User: The target is prepilin peptidase: MKLSEVKARLEQLHQDAQKFDFKNRGHKKPLFDEHLFSASNILLQPCVIEAERNLDKIITLSKQGISTSSSEIWVKKFTEQLEAIERVLLIANTHTDTALECKSLEQLRADLKQHQVWEQKLCTLVRQQEQCLTDDQTTKLQLISTEQRLQRCRNAMNAIQHTINQKMRFI
The starting minibinder is: SEDELIFRIEATLGDPPDAVIFPELVRNPRSGELKIIVKVFFRGSPEEAERLKEEYERKLKKFKEEEGESFETKIIFTN

Co-folded model of the target and the binder:
């Protein structure tokens, strides 16, 4: 593998790790075995930074013209680190992740509370529109629209609750 | 989910007193990309309809920027 290809791969991983950590801010379970990374077990970006530093060390040793068993150990460690980071990102990408799965627990709970407020308002609006329902197409369309919004709000609340429950299993 | 996306769009556009909106999901048959068509039933003058369309276009542009979304949206006014 050429050095330029490795650096390009790491640059992409750095960007992907930032996005991963932002989307998973509430995640508290270890991502990796403690022996693989010393920086962090919870956030991916610090792990990519550690791998970048290890690559810099490998490059420095290579420029000194020293090829030792210590150099081979660092290359093996770096390779294992790189593969582990890529596996986490691959799993995240192959699951049909929703925007909800990328949100923190704090954000999910705030979203749930906001949707509960919207649900109550929409329930009240449906009742009012039912009371004002006539044969006029406009009143019928308004009721249909509001009923669809209420159902979507309830579906969203169920999805948010399910995602909260799934994230709590990994804490 | 698709339901959450449509609900967020409905919440963003709001409820003006003379309009009823119906967002729909459509896939582009050539690219397979997701497209959101917002049908608007509006009782008002053509000038009011144009102002409302411009307002909705601004709101959807801001929504897509804030959410980091790139899906196509179209607004269609109907009677």
């Amino acid at each position: 593998m050429k050095l330029s290809e490795v650096k390009a791969r790491l640059e992409q991983l750095h960007q992907d790790a930032q996005k991963f950590d932002f989307k998973n801010r509430g995640h508290k379970k270890p991502l990796f075995d403690e022996h693989l990374f010393s920086a962090s077990n919870i956030l991916l970006q610090p792990c990519v930074i550690e791998a970048e530093r290890n690559l810099d060390k490998i490059i420095t040793l290579s420029k000194q013209g020293i090829s030792t068993s210590s150099s081979e150990i660092w290359v093996k460690k770096f390779t294992e680190q790189l593969e582990a980071i890529e596996r986490v990102l691959l799993i995240a990408n192959t699951h049909t992740d929703t925007a909800l799965e990328c949100k923190s627990l704090e954000q999910l709970r705030a979203d749930l509370k906001q949707h509960q407020v919207w649900e109550q308002k929409l329930c009240t609006l449906v009742r009012q529109q039912e009371q004002c329902l006539t044969d006029d197409q406009t009143t019928k369309l308004q009721l249909i629209s509001t009923e669809q919004r209420l159902q979507r709000c309830r579906n969203a609340m169920n999805a948010i609750q399910h995602t909260i429950n799934q994230k709590m299993r990994f804490i | 989910s698709e339901d959450e996306l449509i609900f967020r769009i409905e919440a963003t556009l709001g409820d003006p007193p003379d309009a009823v909106i119906f967002p729909e999901l459509v896939r582009n048959p050539r690219s397979g990309e997701l497209k959101i068509i917002v049908k608007v039933f509006f009782r008002g003058s053509p000038e009011e309809a144009e102002r409302l369309k411009e307002e909705y276009e601004r709101k959807l542009k801001k929504f897509k920027e804030e959410e980091g979304e790139s899906f196509e949206t179209k607004i269609i006014f109907t009677n």
Where do they meet?

Reply: At a mostly helical site. The binder's first helix lies against target H115, W118, R149 and R152, while its first strand and the preceding loop cover target L141 to Q148. All structures and binding effects here are computed, and none has been tested experimentally.

User: Binder F7 sits among target H115, W118, L122, R152 and C153; binder E10 touches target R149 and salt-bridges R152; binder V20 meets target L141 and Q142. Any predicted binding penalty from F7Y, E10Q and V20A?

Reply: Yes, a large one. No reliable pose emerges, so contacts cannot show which substitution is responsible.

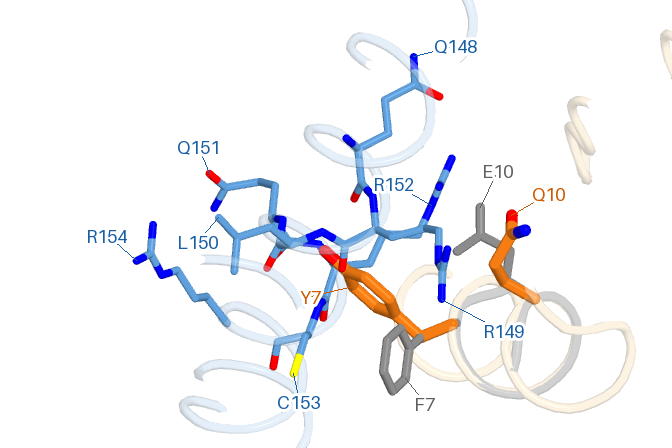
F7Y and E10Q overlaid on the earlier pose, with old side chains gray, new ones orange, and target residues including R149 and R152 blue. Each close-up shows one of several predicted models, with close polar atoms joined by dashes; the description keeps to bonds found in a majority of the models.

User: Binder V20 touches target L141 and Q142, binder R43 bonds with target D136 and T138, and binder K53 has no steady contact. With V20I, R43K and K53R, would predicted binding get stronger?

Reply: No, it would stay about the same. Binder I20 adds target T138, K43 keeps that threonine's hydrogen bond but lacks the salt bridge to target D136, and binder R53 stays unengaged. Gain and loss may cancel. The start remains the running best.

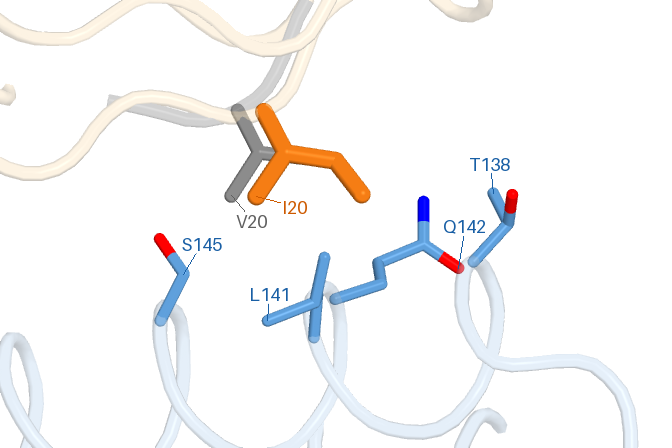
V20I beside target T138, L141 and Q142.

User: Binder A11 has no steady contact. Is predicted binding diminished in the A11Q variant?

Reply: No; it is greatly enhanced, making this the running best. Q11 hydrogen-bonds to target R149, which binder F7 now touches too. The longer polar side chain probably helps hold the arginine against the ring.

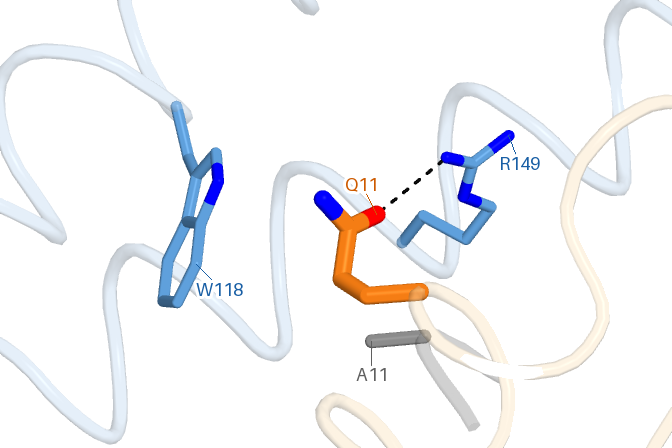
A11Q with target W118 and R149.

User: Binder F7 now contacts target H115, W118, L122, R149, R152 and C153. Choose one predicted label for F7L: beneficial, detrimental, or neutral.

Reply: Strongly detrimental. Leucine keeps only target W118 and C153, the pose moves, and binder Q11 loses its hydrogen bond. A smaller, branched side chain apparently cannot fill the flat ring's space.

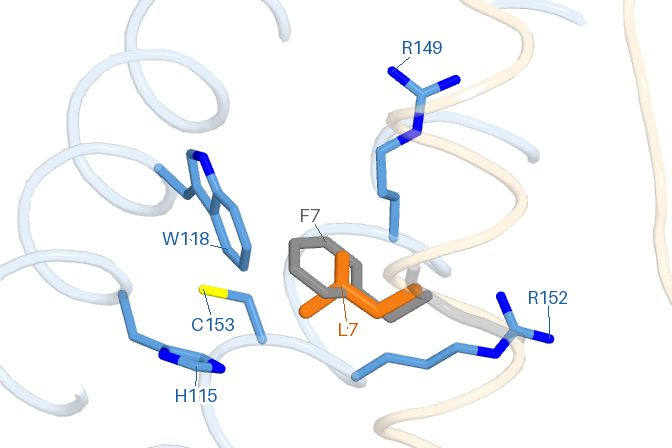
F7L near target W118 and C153, with the old binder overlaid on the new pose.

User: Binder Q11 bonds to target R149, binder K35 lacks steady contact, and binder F41 rests on target L141. Is it true that Q11E, K35M and F41Y would leave binding unaffected?

Reply: No, predicted binding would drop sharply. Without a dependable pose, the cause is unresolved.

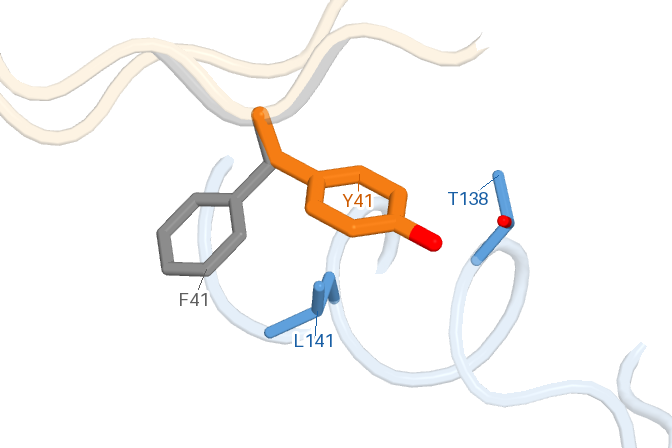
F41Y overlaid on the earlier pose, near target T138 and L141.

User: Binder E4 touches target A156, binder Q11 bonds to target R149, and binder P23 grazes target R152. Would a variant with E4A, Q11A and P23I lose grip?

Reply: Yes, its predicted grip would loosen greatly. A4 and I23 only brush the old partners, A11 loses the hydrogen bond, and binder F7 leaves target R149 and R152. Undoing A11Q plausibly contributes, though it isn't isolated here.

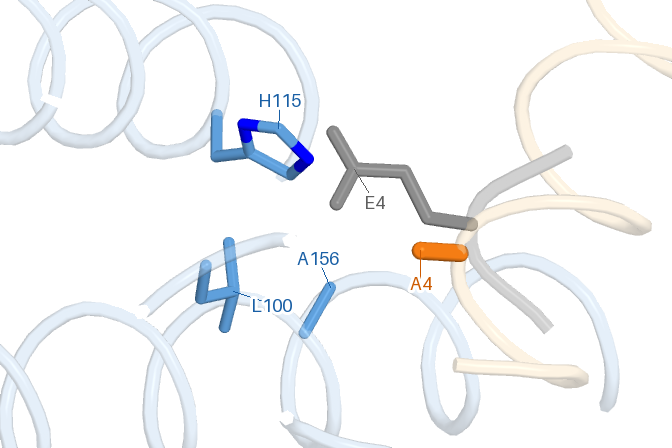
E4A with target L100, H115 and A156.

User: Binder E10 lies against target R149 and salt-bridges R152, while binder Q11 and R43 hydrogen-bond to target R149 and T138, respectively. Any predicted penalty from E10D, Q11E and R43K?

Reply: Yes, a penalty. E11 salt-bridges target R149, but binder D10 and F7 lose target R152, and binder K43 disengages. Aspartate may be too short to replace glutamate despite matching its charge.

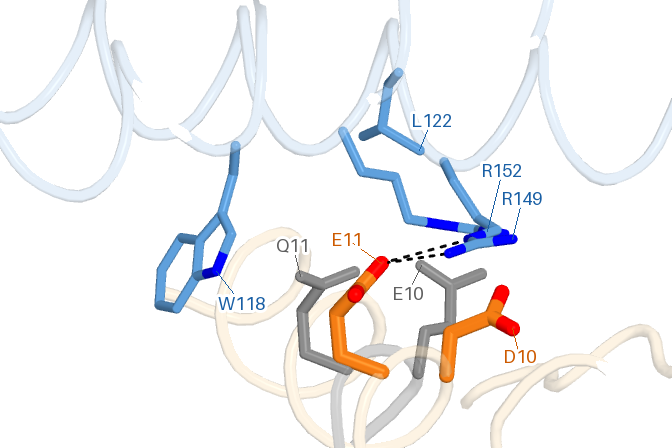
E10D and Q11E with target R149 and R152.

User: Binder S1 has a backbone hydrogen bond with target D97, binder Q11 bonds to target R149, and binder L25 lacks steady contact. With S1H, Q11F and L25E, would binding get stronger?

Reply: No, it is predicted to weaken greatly. H1 skims the target around D97, F11 meets target W118, and E25 finds no partner. In the shifted pose, binder F7 loses target H115 and R152, suggesting that the added ring cannot offset the disrupted contacts.

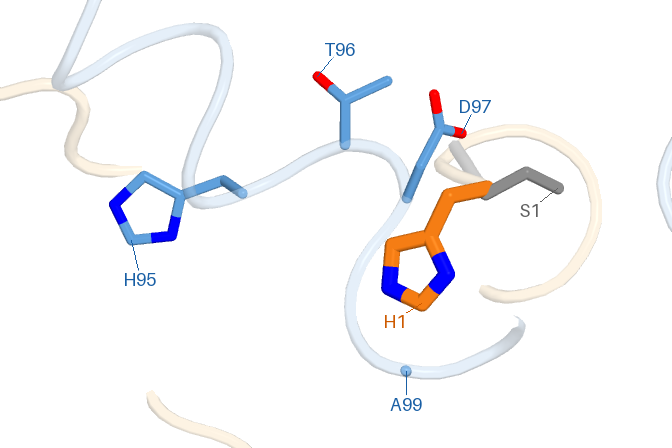
S1H near target H95, T96 and D97, with the old binder overlaid on the new pose.

User: Binder F7 and E10 both touch target R149 and R152; binder E24 has no steady partner. Is predicted binding diminished with F7I, E10K and E24V?

Reply: Yes, severely, and no trustworthy pose results. Removing the ring and placing a positive charge beside two arginines are both plausible causes.

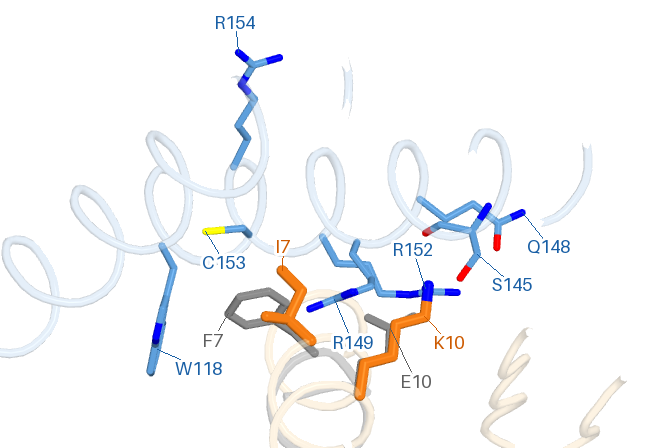
F7I and E10K overlaid on the earlier pose, near target W118, R149 and R152.

User: Binder F7 occupies the pocket by target W118, binder V20 touches target L141 and Q142, and binder F22 covers target L141, I144, S145 and Q148. Are F7V, V20Q and F22Y together beneficial, detrimental, or neutral?

Reply: Strongly detrimental, by prediction. The pose is uncertain, but an underfilled pocket or added polarity near target L141 could be responsible.

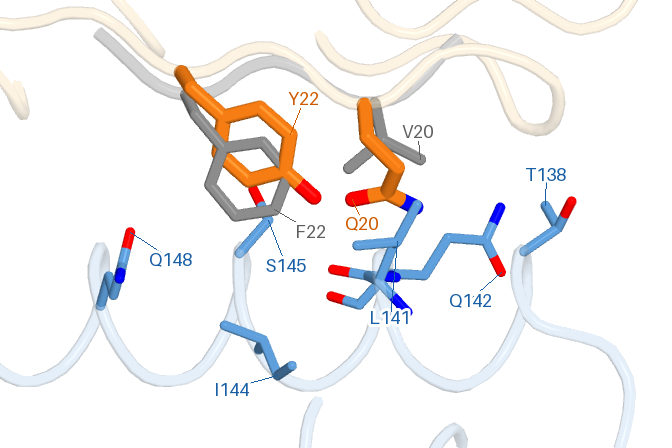
F22Y and V20Q overlaid on the earlier pose, near target L141, Q142 and I144.

User: Binder I6 and F7 both lean on target R152, and binder V20 on target L141 and Q142. Is it true that I6T, F7Y and V20F would leave binding unaffected?

Reply: No, predicted binding would fall steeply, with no reliable pose. Both F7Y variants fare badly, hinting that the pocket dislikes a hydroxyl, though neither isolates it.

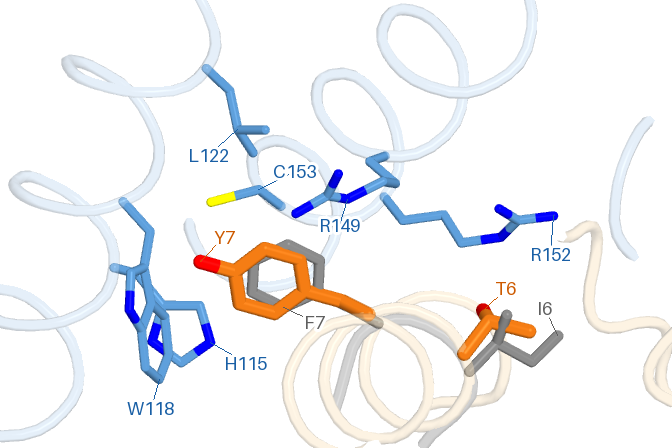
F7Y and I6T overlaid on the earlier pose, near target W118 and R152.

User: Binder D3 hydrogen-bonds to target N155, binder E4 touches target A156, and binder V20 meets target L141 and Q142. Would a variant with D3I, E4Y and V20Y lose grip?

Reply: Yes, its modelled grip would loosen greatly. The pose moves, and Y4 reaches target L100, H115 and I160 and hydrogen-bonds to K103 and D111. However, I3 touches target R152 and N155 without the hydrogen bond, and Y20 bonds to target Q142 but leaves L141. Those losses may outweigh the gains.

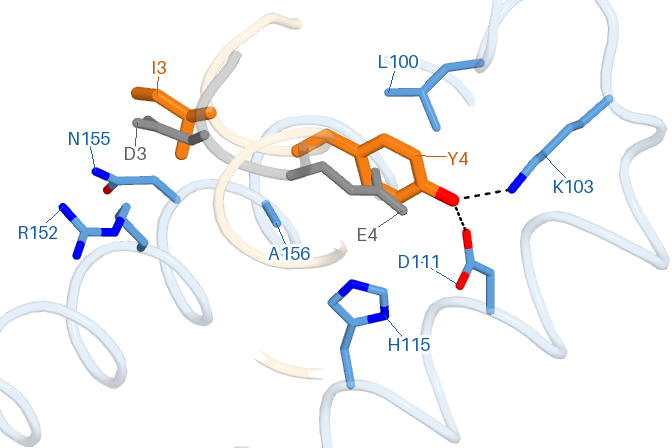
E4Y and D3I with target K103, D111 and N155.

User: Binder F7 fills the pocket lined by target W118, L122 and C153. Any predicted penalty from F7T alone?

Reply: Yes, a heavy one, with no dependable pose. Threonine is probably too small and polar to replace the ring.

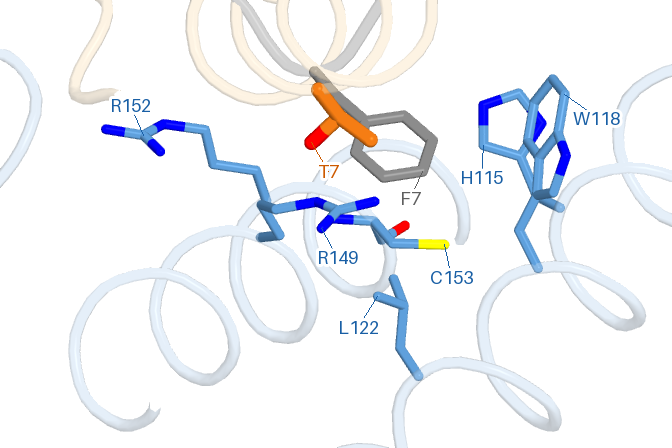
F7T overlaid on the earlier pose, among target W118, L122 and C153.

User: Binder D3, F7 and F41 contact target N155, the W118 pocket and L141, respectively. With D3G, F7M and F41Y, would binding get stronger?

Reply: No, it is expected to weaken greatly. No pose is convincing enough to explain why, although glycine may destabilize the helix and methionine lacks a flat packing face.

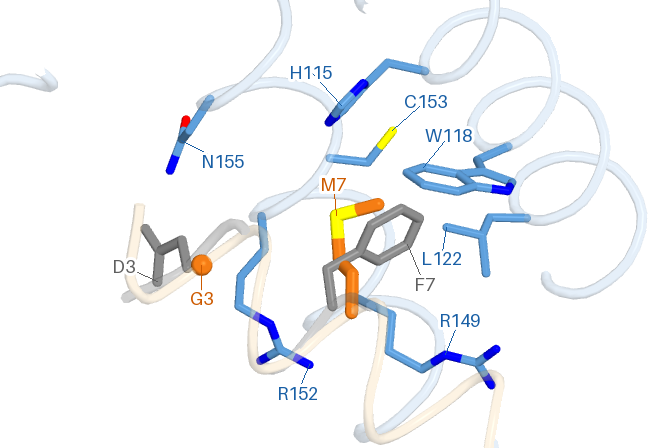
F7M and D3G with target W118, C153 and N155.

User: Binder E4 touches target A156, while binder E2 and I37 lack steady contacts. Is predicted binding diminished with E2N, E4Y and I37V?

Reply: No; it is greatly enhanced, and all three join A11Q in the running best. Y4 nestles against target L100, H115, A156 and I160 and hydrogen-bonds to K103 and D111. Binder N2 grazes target H95 and T96, and binder V37 stays unengaged. The pose shifts, bringing binder R8 and Q11 onto target W118. Tyrosine seems the likeliest contributor, but its earlier appearance with D3I and V20Y shows that it guarantees nothing.

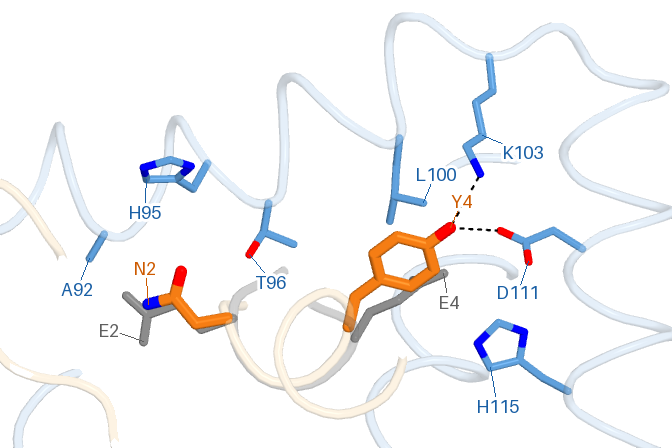
E4Y and E2N near target T96, K103 and D111, with the old binder overlaid on the new pose.

User: Binder R27 touches target F20. Choose one predicted label for R27F: beneficial, detrimental, or neutral.

Reply: Neutral, so R27 stays. F27 meets target V88 and I91 instead, and binder P29 gains target L31. These contacts lie outside the main site and apparently add little.

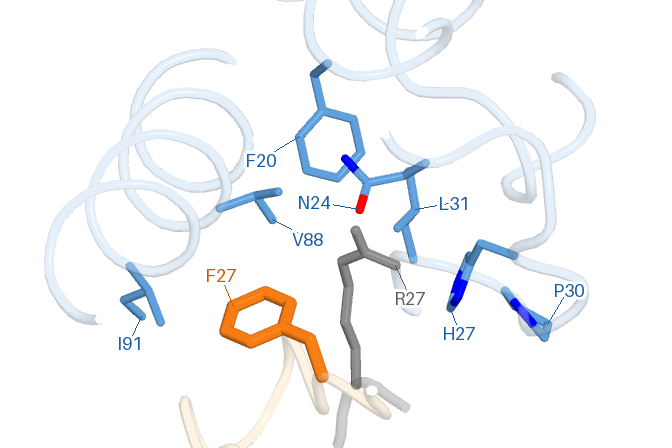
R27F with target F20, V88 and I91.

User: Binder N2 grazes target H95 and T96, binder V20 touches target L141 and Q142, and binder E67 brushes target K103. Is it true that N2G, V20P and E67W would leave binding unaffected?

Reply: No, predicted binding would rise, making this the running best. G2 skims target T96, P20 keeps valine's partners, and W67 rests on target A99. As the pose adjusts, binder E10 and G14 gain backbone hydrogen bonds with target R149, and binder D15 moves its salt bridge from that arginine to target K121. Proline may stiffen the loop helpfully, but no substitution is isolated.

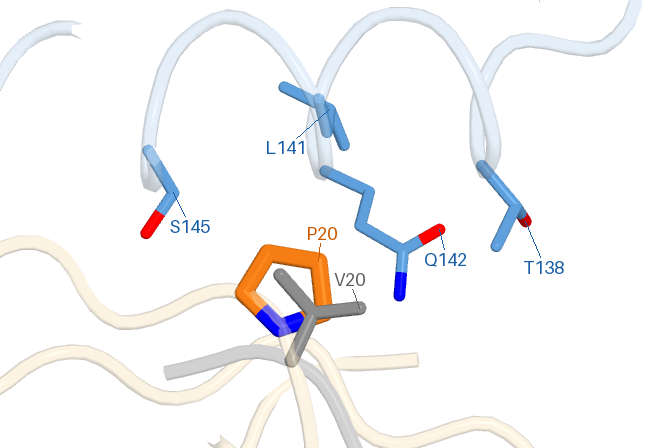
V20P beside target L141 and Q142.

User: Binder Q11 contacts target W118 and R149, binder F22 covers target L141, I144, S145 and Q148, and binder F41 touches target L141. Would a variant with Q11E, F22L and F41Y lose grip?

Reply: Yes, its predicted grip would loosen. E11 salt-bridges target R149 and Y41 keeps target L141, but L22 retains only target S145. The pose shifts, and the backbone bonds with target R149 disappear. Those losses probably outweigh the added charge pairing.

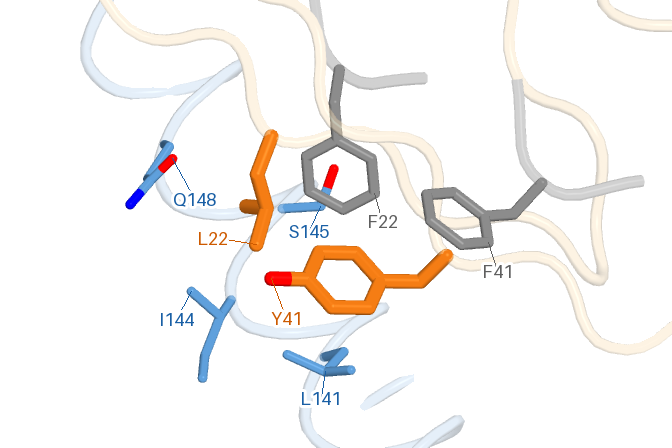
F22L and F41Y with target L141, I144, S145 and Q148.

User: Which design comes out best overall?

Reply: The one carrying E2G, E4Y, A11Q, V20P, I37V and E67W, predicted to bind far better than the start, with a confidently modelled interface: SGDYLIFRIEQTLGDPPDAPIFPELVRNPRSGELKIVVKVFFRGSPEEAERLKEEYERKLKKFKEEWGESFETKIIFTN

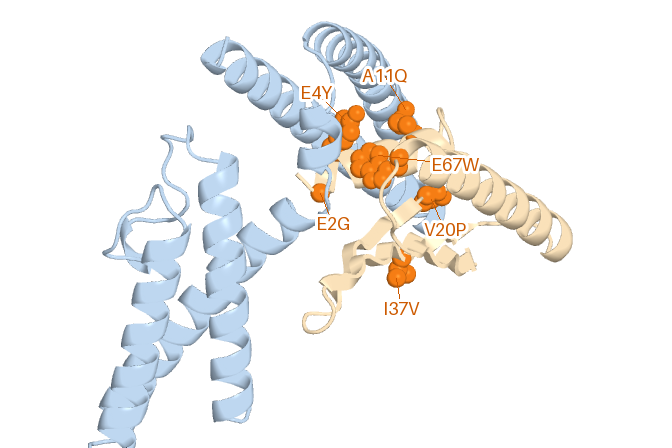
The final complex, with the target pale blue, the binder pale orange, and side chains that differ from the start as orange spheres.

User: What does this target want from a binder?

Reply: The predictions favor phenylalanine at binder position 7, in the pocket by target W118, and glutamine at 11, hydrogen-bonding to target R149. Single substitutions support both.

Combined substitutions suggest more tentative preferences: tyrosine at binder position 4, packing while bonding to target K103 and D111; glutamate at 10, long enough to reach target R152; and a compact nonpolar residue such as proline at 20, with phenylalanine at 22, over target L141.

The predictions argue against replacing binder F7, especially with something smaller. Every variant containing Q11E or F41Y also fares worse, though neither appears alone. Extra salt bridges or outlying hydrophobic contacts need not improve predicted binding, so preserving the central packing and hydrogen bonds comes first.